# Changing a nanobody against ribosomal protein uL29

The target is bacterial large ribosomal subunit protein uL29: MKARELQELRQGSSPQDLQEKVQDLKSELFNLRFQLATGQLENPMRIREVKKSIAQIKTILREKELRAFEQ

The starting nanobody, numbered sequentially along its chain: DVQLVESGGGLVQPGGSLRLSCAYSGSVSFFELGDWYRQAPGKERELVAGIFSPSRDSADSTNYADSVKGRFTISRDSAKNTVYLQMNSLKPEDTAVYYCNADLTRGGRDYDYWGQGTQVTVSS

In silico complex, binder last:
């Protein structure tokens, strides 16, 4: 996920919206893994991109959680 | 930490059946993804079946490699943190070490949790 998209998520998305996005990405990753195994996956780099996006969004969720406890 | 324990492998004749189990333990109260892989001698490890649910309240999604569709069924008992692979109509080409896997992402890194493997041998 690109830096601008991540900044928009940090500023404009609730923790609930971010969690839903993580769930959607995980569902996509599940299907992509089987597409790769059957030779149907057109863009093998998509698996790496989705894994990275999940990790990035989880980092944002953790940042928001930590700030909530500090206040 | 997550531990995966596989069981149910063995020697079976062609056309026979086996049921593999993968029990998850440790600091996991719910897992979203369970996969079975297999590796035959001299071949690359291949994804066989997967089961995914994004939450405890969500229905499970399943998927299979083409080579096992209609013969293998993956299922989950979430109360026991156990994933099953029911293998019917076994063929000699199903002979392999079978591994269960949970693929987790923590802190921007992918962590793969693997069992020790269980041997399945299909032979006359």
């Amino acid at each position: 996920m690109k830096a601008r998209e991540l900044q928009e998520l940090r500023q404009g998305s609730s923790p609930q919206d971010l969690q839903e996005k993580v769930q959607d990405l995980k569902s996509e990753l599940f299907n992509l893994r089987f597409q790769l195994a059957t030779g149907q996956l057109e863009n093998p780099m998509r698996i790496r991109e989705v894994k990275k996006s999940i990790a990035q969004i989880k980092t944002i969720l953790r940042e928001k959680e930590l700030r909530a406890f500090e206040q | 930490d997550v531990q995966l324990v596989e069981s149910g492998g063995g020697l079976v004749q062609p056309g026979g059946s086996l049921r593999l189990s993968c029990a998850y333990s440790g600091s996991v109260s719910f897992f979203e993804l369970g996969d079975w892989y297999r590796q035959a001698p001299g071949k690359e490890r291949e994804l066989v079946a997967g089961i995914f649910s994004p939450s405890r309240d969500s229905a499970d999604s399943t998927n299979y490699a083409d080579s096992v569709k209609g013969r293998f069924t993956i299922s989950r008992d979430s109360a026991k943190n156990t994933v099953y692979l029911q293998m019917n109509s076994l063929k000699p080409e199903d002979t392999a070490v079978y591994y269960c896997n949970a693929d987790l992402t923590r802190g921007g890194r992918d962590y793969d949790y693997w069992g020790q493997g269980t041997q399945v041998t299909v032979s006359s």

Every structure and effect described here comes from computational prediction, not from measurement.

## D35->F

Q: What happens to binding in the D35->F variant?

A: It likely goes up. The binder's D35, in CDR1, forms a salt bridge with target R33. Phenylalanine gives that up and rests against F30, R33 and F34, an aromatic-rich patch that probably suits a ring better than a charge. The binder's N101 now hydrogen-bonds to R33, while its L33 reaches target K26 and its L47 reaches A37. This variant becomes the incumbent, the design to beat.

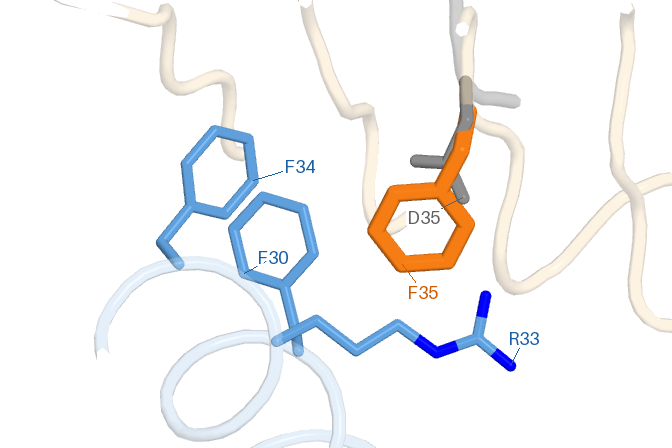
D35->F beside target F30, R33 and F34, with the old side chain gray, the new one orange and target residues blue. Dashes in these pictures mark polar contacts in a single prediction; some don't hold up in repeat predictions, and the text doesn't count them.

## F35->L

Q: How is binding affected by F35->L?

A: Negatively, the prediction says. Leucine keeps target F30 but lets go of R33 and F34, apparently covering too little of the patch. The binder's E32 and L33 no longer lean on target K26, the N101 hydrogen bond disappears, and binder R109 comes near the like-charged target R62. F35 stays.

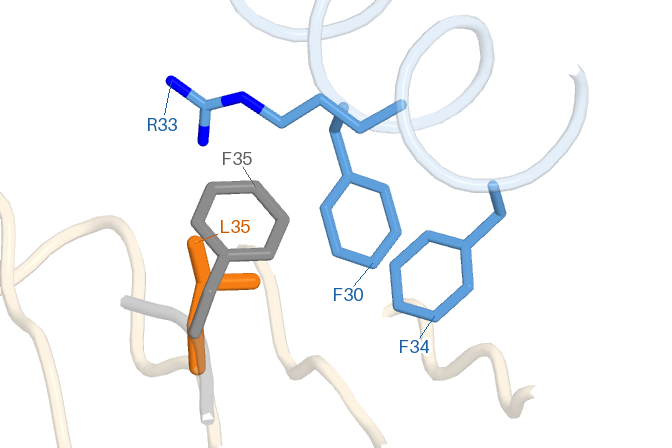
F35->L with target F30, R33 and F34.

## G50->A

Q: Does binding get worse or better with G50->A?

A: Much worse, most likely. The binder's G50, in CDR2, just grazes target F30 and F34, and with alanine the complex cannot be placed reliably. Perhaps even a methyl group crowds those rings, or the binder needs glycine's backbone freedom. G50 stays.

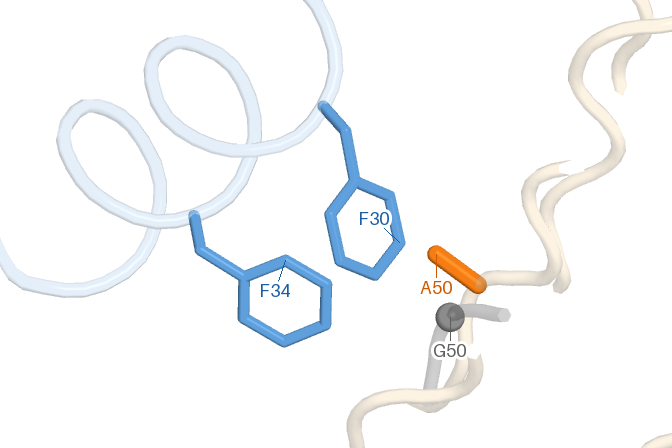
G50->A with target F30 and F34.

## F35->T

Q: Does F35->T affect how the nanobody binds?

A: It seems to: predicted binding weakens. Short, polar threonine makes no lasting contact where the ring meets target F30, R33 and F34, presumably for lack of reach. The binder's L33 also loses target K26, and N101 its hydrogen bond to R33. The incumbent stands.

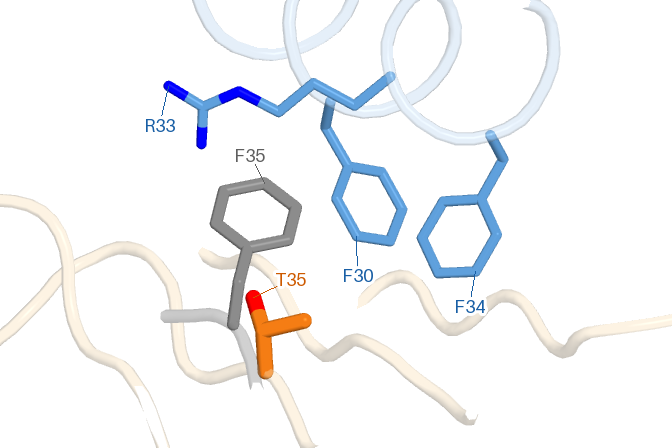
F35->T with target F30, R33 and F34.

## F52->L

Q: What does F52->L do to complex formation?

A: It is predicted to leave it about the same. At this CDR2 position, leucine lies against target K26, S27 and F30 just as phenylalanine does, suggesting that a ring is optional here. Binder L33 picks up target L29, while binder D110 loses a salt bridge to K26. With no clear gain, F52 stays.

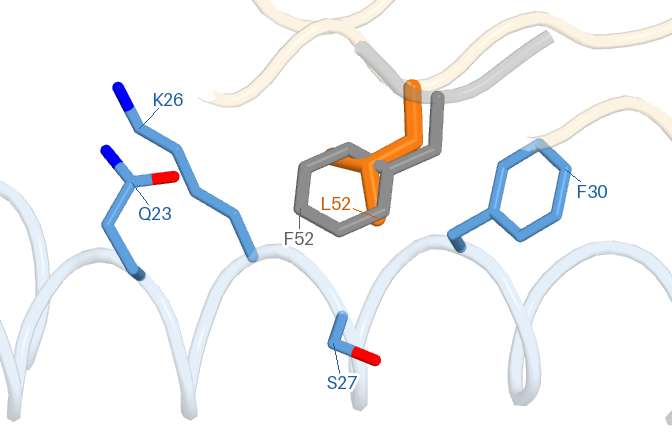
F52->L with target Q23, K26, S27 and F30.

## F35->M

Q: Would F35->M tighten or loosen the grip on the target?

A: Loosen it, according to the prediction. Methionine reaches target F30, R33 and F34, as phenylalanine does, although binder L33 slips off K26. The contacts explain little here; a flat, rigid ring may simply fit the patch better than a flexible chain. The incumbent keeps F35.

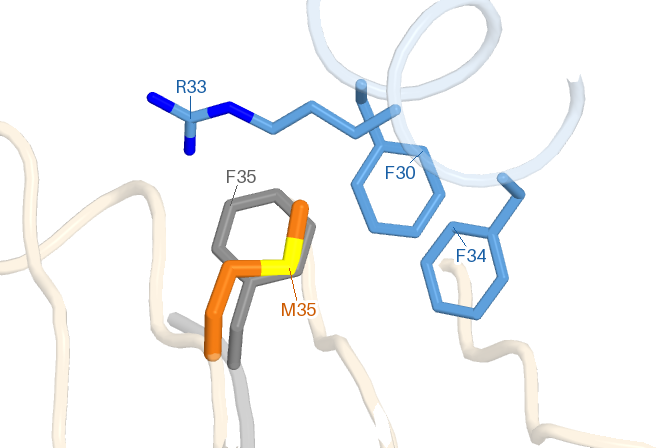
F35->M with target F30, R33 and F34.

## P54->D

Q: What happens to binding with P54->D?

A: It likely goes up. The binder's P54, in CDR2, only brushes target Q23, whereas aspartate hydrogen-bonds to it. Nearby, binder R56 now rests on Q23 and forms salt bridges with target E20 and D24. Aspartate may help the loop present that arginine to the acidic stretch of helix. This is the new incumbent, carrying F35 and D54.

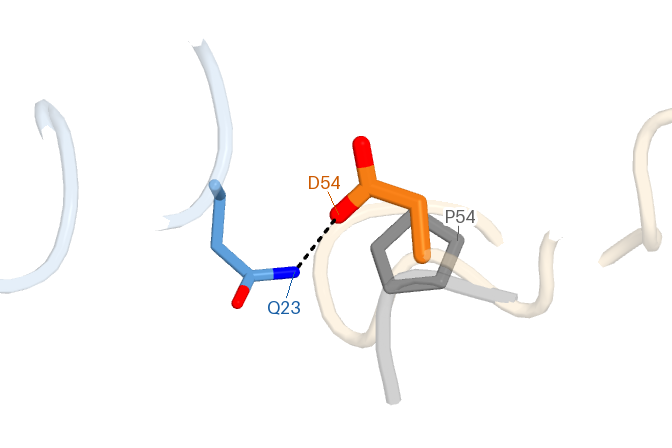
P54->D with target Q23.

## E32->R/F35->D/R56->E

Q: How is binding affected by E32->R/F35->D/R56->E?

A: Very negatively, by prediction, with no dependable arrangement of the complex. In the incumbent, binder E32 pairs with target K26, and binder R56 with E20 and D24. Reversing both charges would set like against like, while D35 removes the ring from the aromatic patch. Any of these could hurt, and their shares cannot be separated. None is kept.

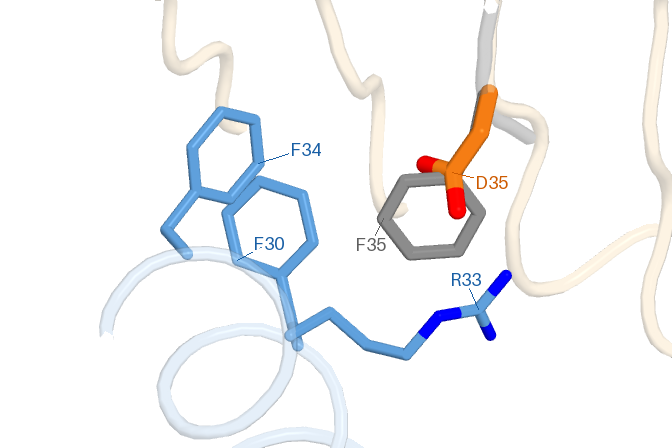
F35->D with target F30, R33 and F34, the variant laid onto the earlier design's pose.

## D54->Y

Q: Is binding worse or better with D54->Y?

A: Worse, most likely. Tyrosine leans on target Q23 without aspartate's hydrogen bond, and binder R56 loses E20, Q23 and D24. A salt bridge appears between binder D103 and target K51, but seemingly does not compensate. D54 stays.

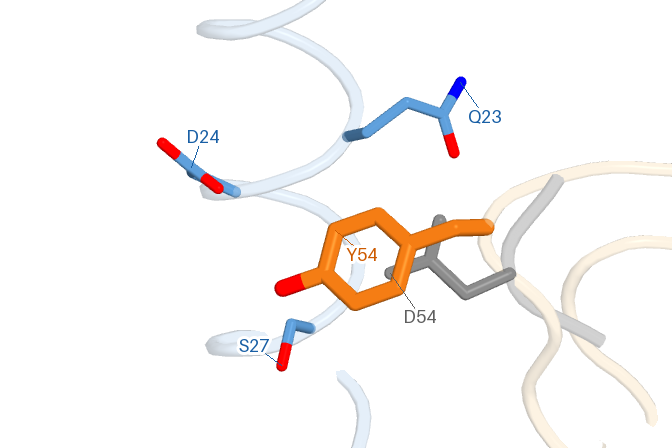
D54->Y with target Q23, D24 and S27.

## T105->E

Q: Does T105->E affect binding to the target?

A: It doesn't appear to, in the prediction. The binder's T105, in CDR3, hydrogen-bonds to target K58, and glutamate replaces that with a salt bridge. The cost of drawing charged groups out of water may cancel the extra attraction. The incumbent keeps T105.

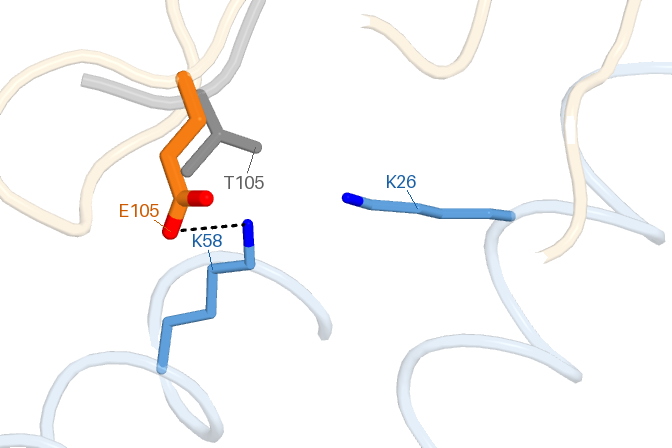
T105->E with target K26 and K58.

## G50->S/F52->Y/G108->S

Q: How does complex formation fare with G50->S/F52->Y/G108->S?

A: It is predicted to be strongly disfavored, and no trustworthy pose emerges. The variant adds side chains at binder G50, beside target F30 and F34, and at G108, which skims K58 from CDR3. It also adds a hydroxyl to the ring lying on K26, S27 and F30. The alanine result makes position 50 a suspect, but this variant cannot assign blame. All are dropped.

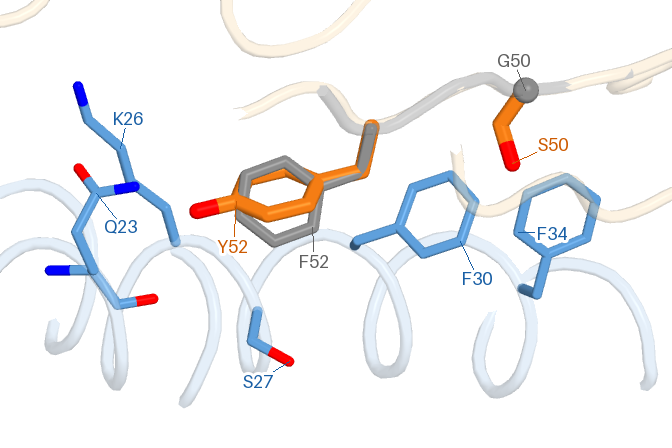
F52->Y and G50->S with target Q23, K26, S27, F30 and F34, the variant laid onto the earlier design's pose.

## F31->I/G34->M/D110->N

Q: Would F31->I/G34->M/D110->N tighten or loosen the grip?

A: Tighten it, likely. Binder positions 31 and 34, in CDR1, make no consistent target contact before or after. In CDR3, D110 has salt bridges with target K26 and K58, whereas N110 rests against K51 and hydrogen-bonds to its backbone. Binder D103 gains a salt bridge to K51 as D112 loses one, and T105 settles against target A55 and K58.

CDR3 seems to find a better seat, but the CDR1 changes could contribute indirectly, so no single change earns the credit. All three pass into the new incumbent.

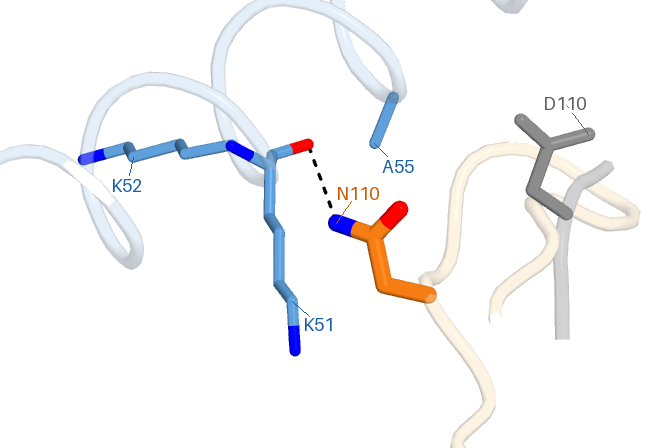
D110->N with target K51, K52 and A55, the old binder laid onto the new pose.

## D54->E

Q: What happens to binding in the D54->E variant?

A: It likely goes down. Glutamate keeps the charge but is a carbon longer, and touches target Q23 without the hydrogen bond. As with tyrosine, binder R56 loses E20, Q23 and D24, though here L33 gains target L29. Aspartate's precise geometry seems to matter more than charge alone, and D54 stays.

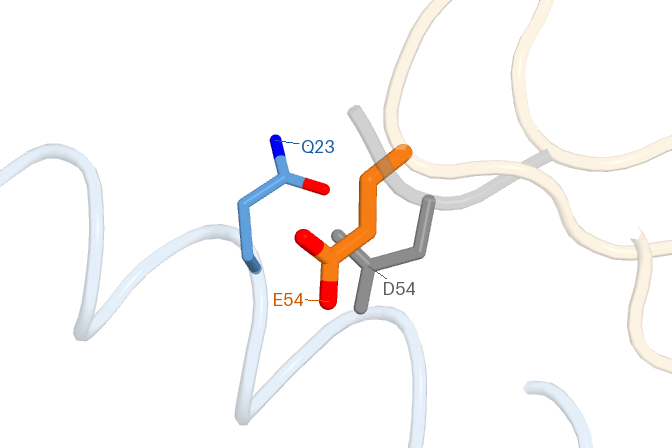
D54->E with target Q23.

## E32->H/N101->W/D103->W

Q: How is binding affected by E32->H/N101->W/D103->W?

A: Very negatively, the prediction suggests. In the incumbent, binder E32 engages target Q23 and K26, N101 hydrogen-bonds to R33, and D103 forms salt bridges with R33 and K51. None of the replacements holds a contact. The binder's Y37 and D54 also lose their hydrogen bonds, and R56 its bridge to target E20. Bulky rings seem poor substitutes for these polar partners, at least together. The incumbent stands.

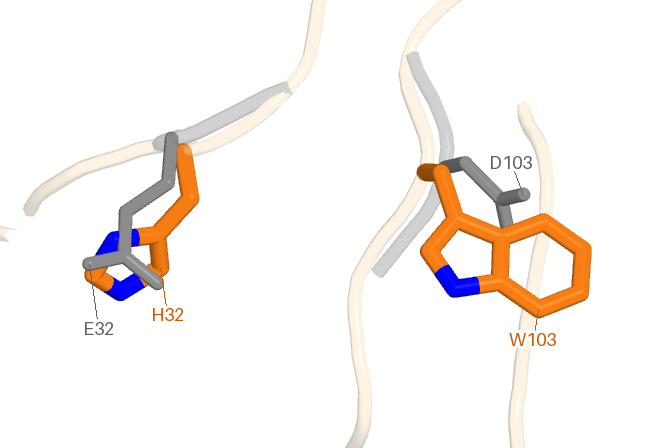
D103->W and E32->H, the old binder laid onto the new pose, with no target residue near enough to draw.

## F52->G

Q: Does F52->G make binding worse or better?

A: Far worse, most likely. Where phenylalanine covers target K26, S27 and F30, glycine hardly reaches F30. Binder D54 loses its hydrogen bond to Q23, although L33 gains target L29. Since leucine is tolerated, the position seems to need hydrophobic bulk. F52 stays.

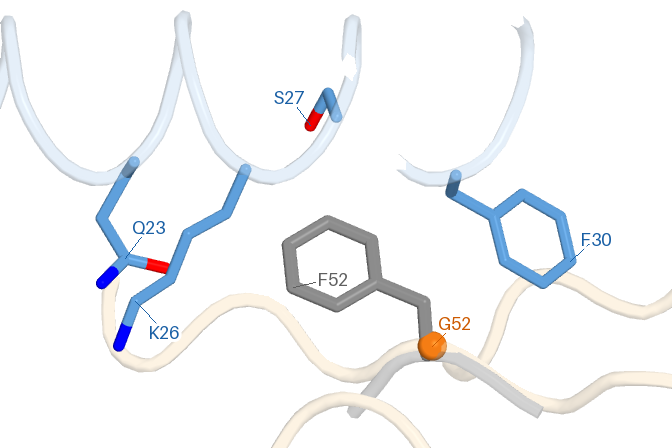
F52->G with target Q23, K26, S27 and F30.

## G50->L

Q: Does G50->L affect how the nanobody binds?

A: It seems to: predicted binding weakens sharply, and the pose becomes unreliable. Leucine might look like a good partner for target F30 and F34, but as with alanine, there may be no room for a side chain. The incumbent keeps G50.

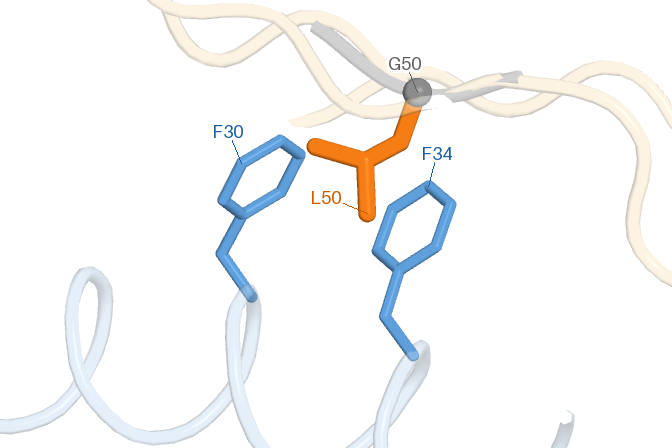
G50->L with target F30 and F34, the variant laid onto the earlier design's pose.

## I51->A

Q: What is the outcome of I51->A for complex formation?

A: It is predicted to be disfavored. Either residue at this CDR2 position makes only glancing contact with target F30, so the contacts do not explain the loss. Isoleucine may support the loop from within the nanobody, and it stays.

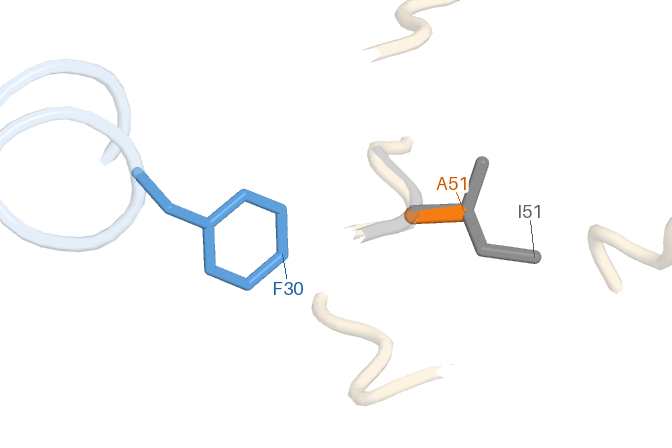
I51->A with target F30.

## L33->V/D54->Q/R56->T

Q: Would L33->V/D54->Q/R56->T tighten or loosen the grip?

A: Loosen it greatly, the prediction says. The binder's shorter V33 keeps target F30 but loses K26. Q54 touches Q23 without hydrogen-bonding, and T56 retains none of arginine's contacts with E20, Q23 and D24. Binder E32 loses its hydrogen bond to Q23 too. This end of the interface appears to unravel, though no one change can be singled out. None is kept.

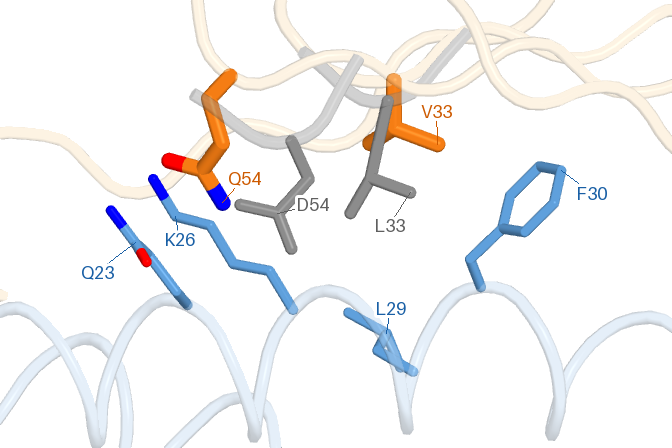
L33->V and D54->Q with target Q23, K26, L29 and F30.

## What this target wants from a binder

The best design is the F31->I/G34->M/D110->N variant, which also carries D35->F and P54->D. It is predicted to bind far better than the start, with a confidently modelled interface.

Its sequence: DVQLVESGGGLVQPGGSLRLSCAYSGSVSFIELMFWYRQAPGKERELVAGIFSDSRDSADSTNYADSVKGRFTISRDSAKNTVYLQMNSLKPEDTAVYYCNADLTRGGRNYDYWGQGTQVTVSS

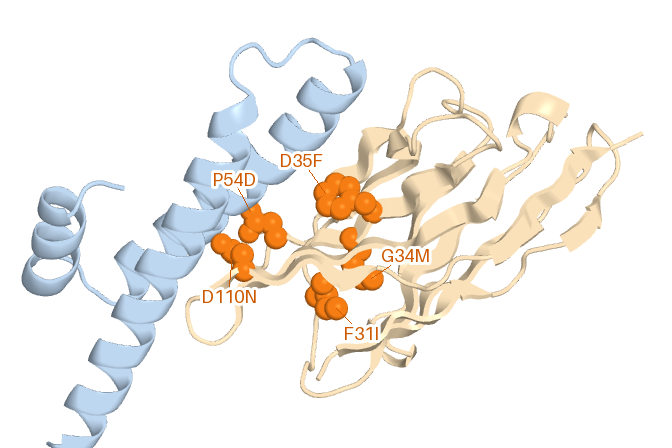
The whole final complex, with the target pale blue, the binder pale orange and side chains that differ from the start as orange spheres.

The predictions favor hydrophobic cover over the helical patch around target F30 and F34. Phenylalanine does best among the residues tried at binder position 35, and position 52 accepts phenylalanine or leucine. The binder's L33 and framework residues L47 and N63 complete that cover, while G50 and I51 are best left alone.

Around the patch, the favored design offers matched polar partners. Binder D54 hydrogen-bonds to target Q23, R56 pairs with E20 and D24, and E32 with K26. Binder Y37, N101 and D103 attend to target R33, with D103 also reaching K51. N110 meets K51 as well, and T105 lies against I54, A55 and K58. Apart from D54 and T105, these polar residues are changed only in groups or not at all, so their individual worth is less certain.

The predictions argue against adding a side chain at 50, stripping the one at 52, lengthening the one at 54, or reversing or removing the polar partners together. Nor do they reward salt bridges for their own sake: a new one at 105 brings no clear gain, and the best design gives up those that 35 and 110 once made.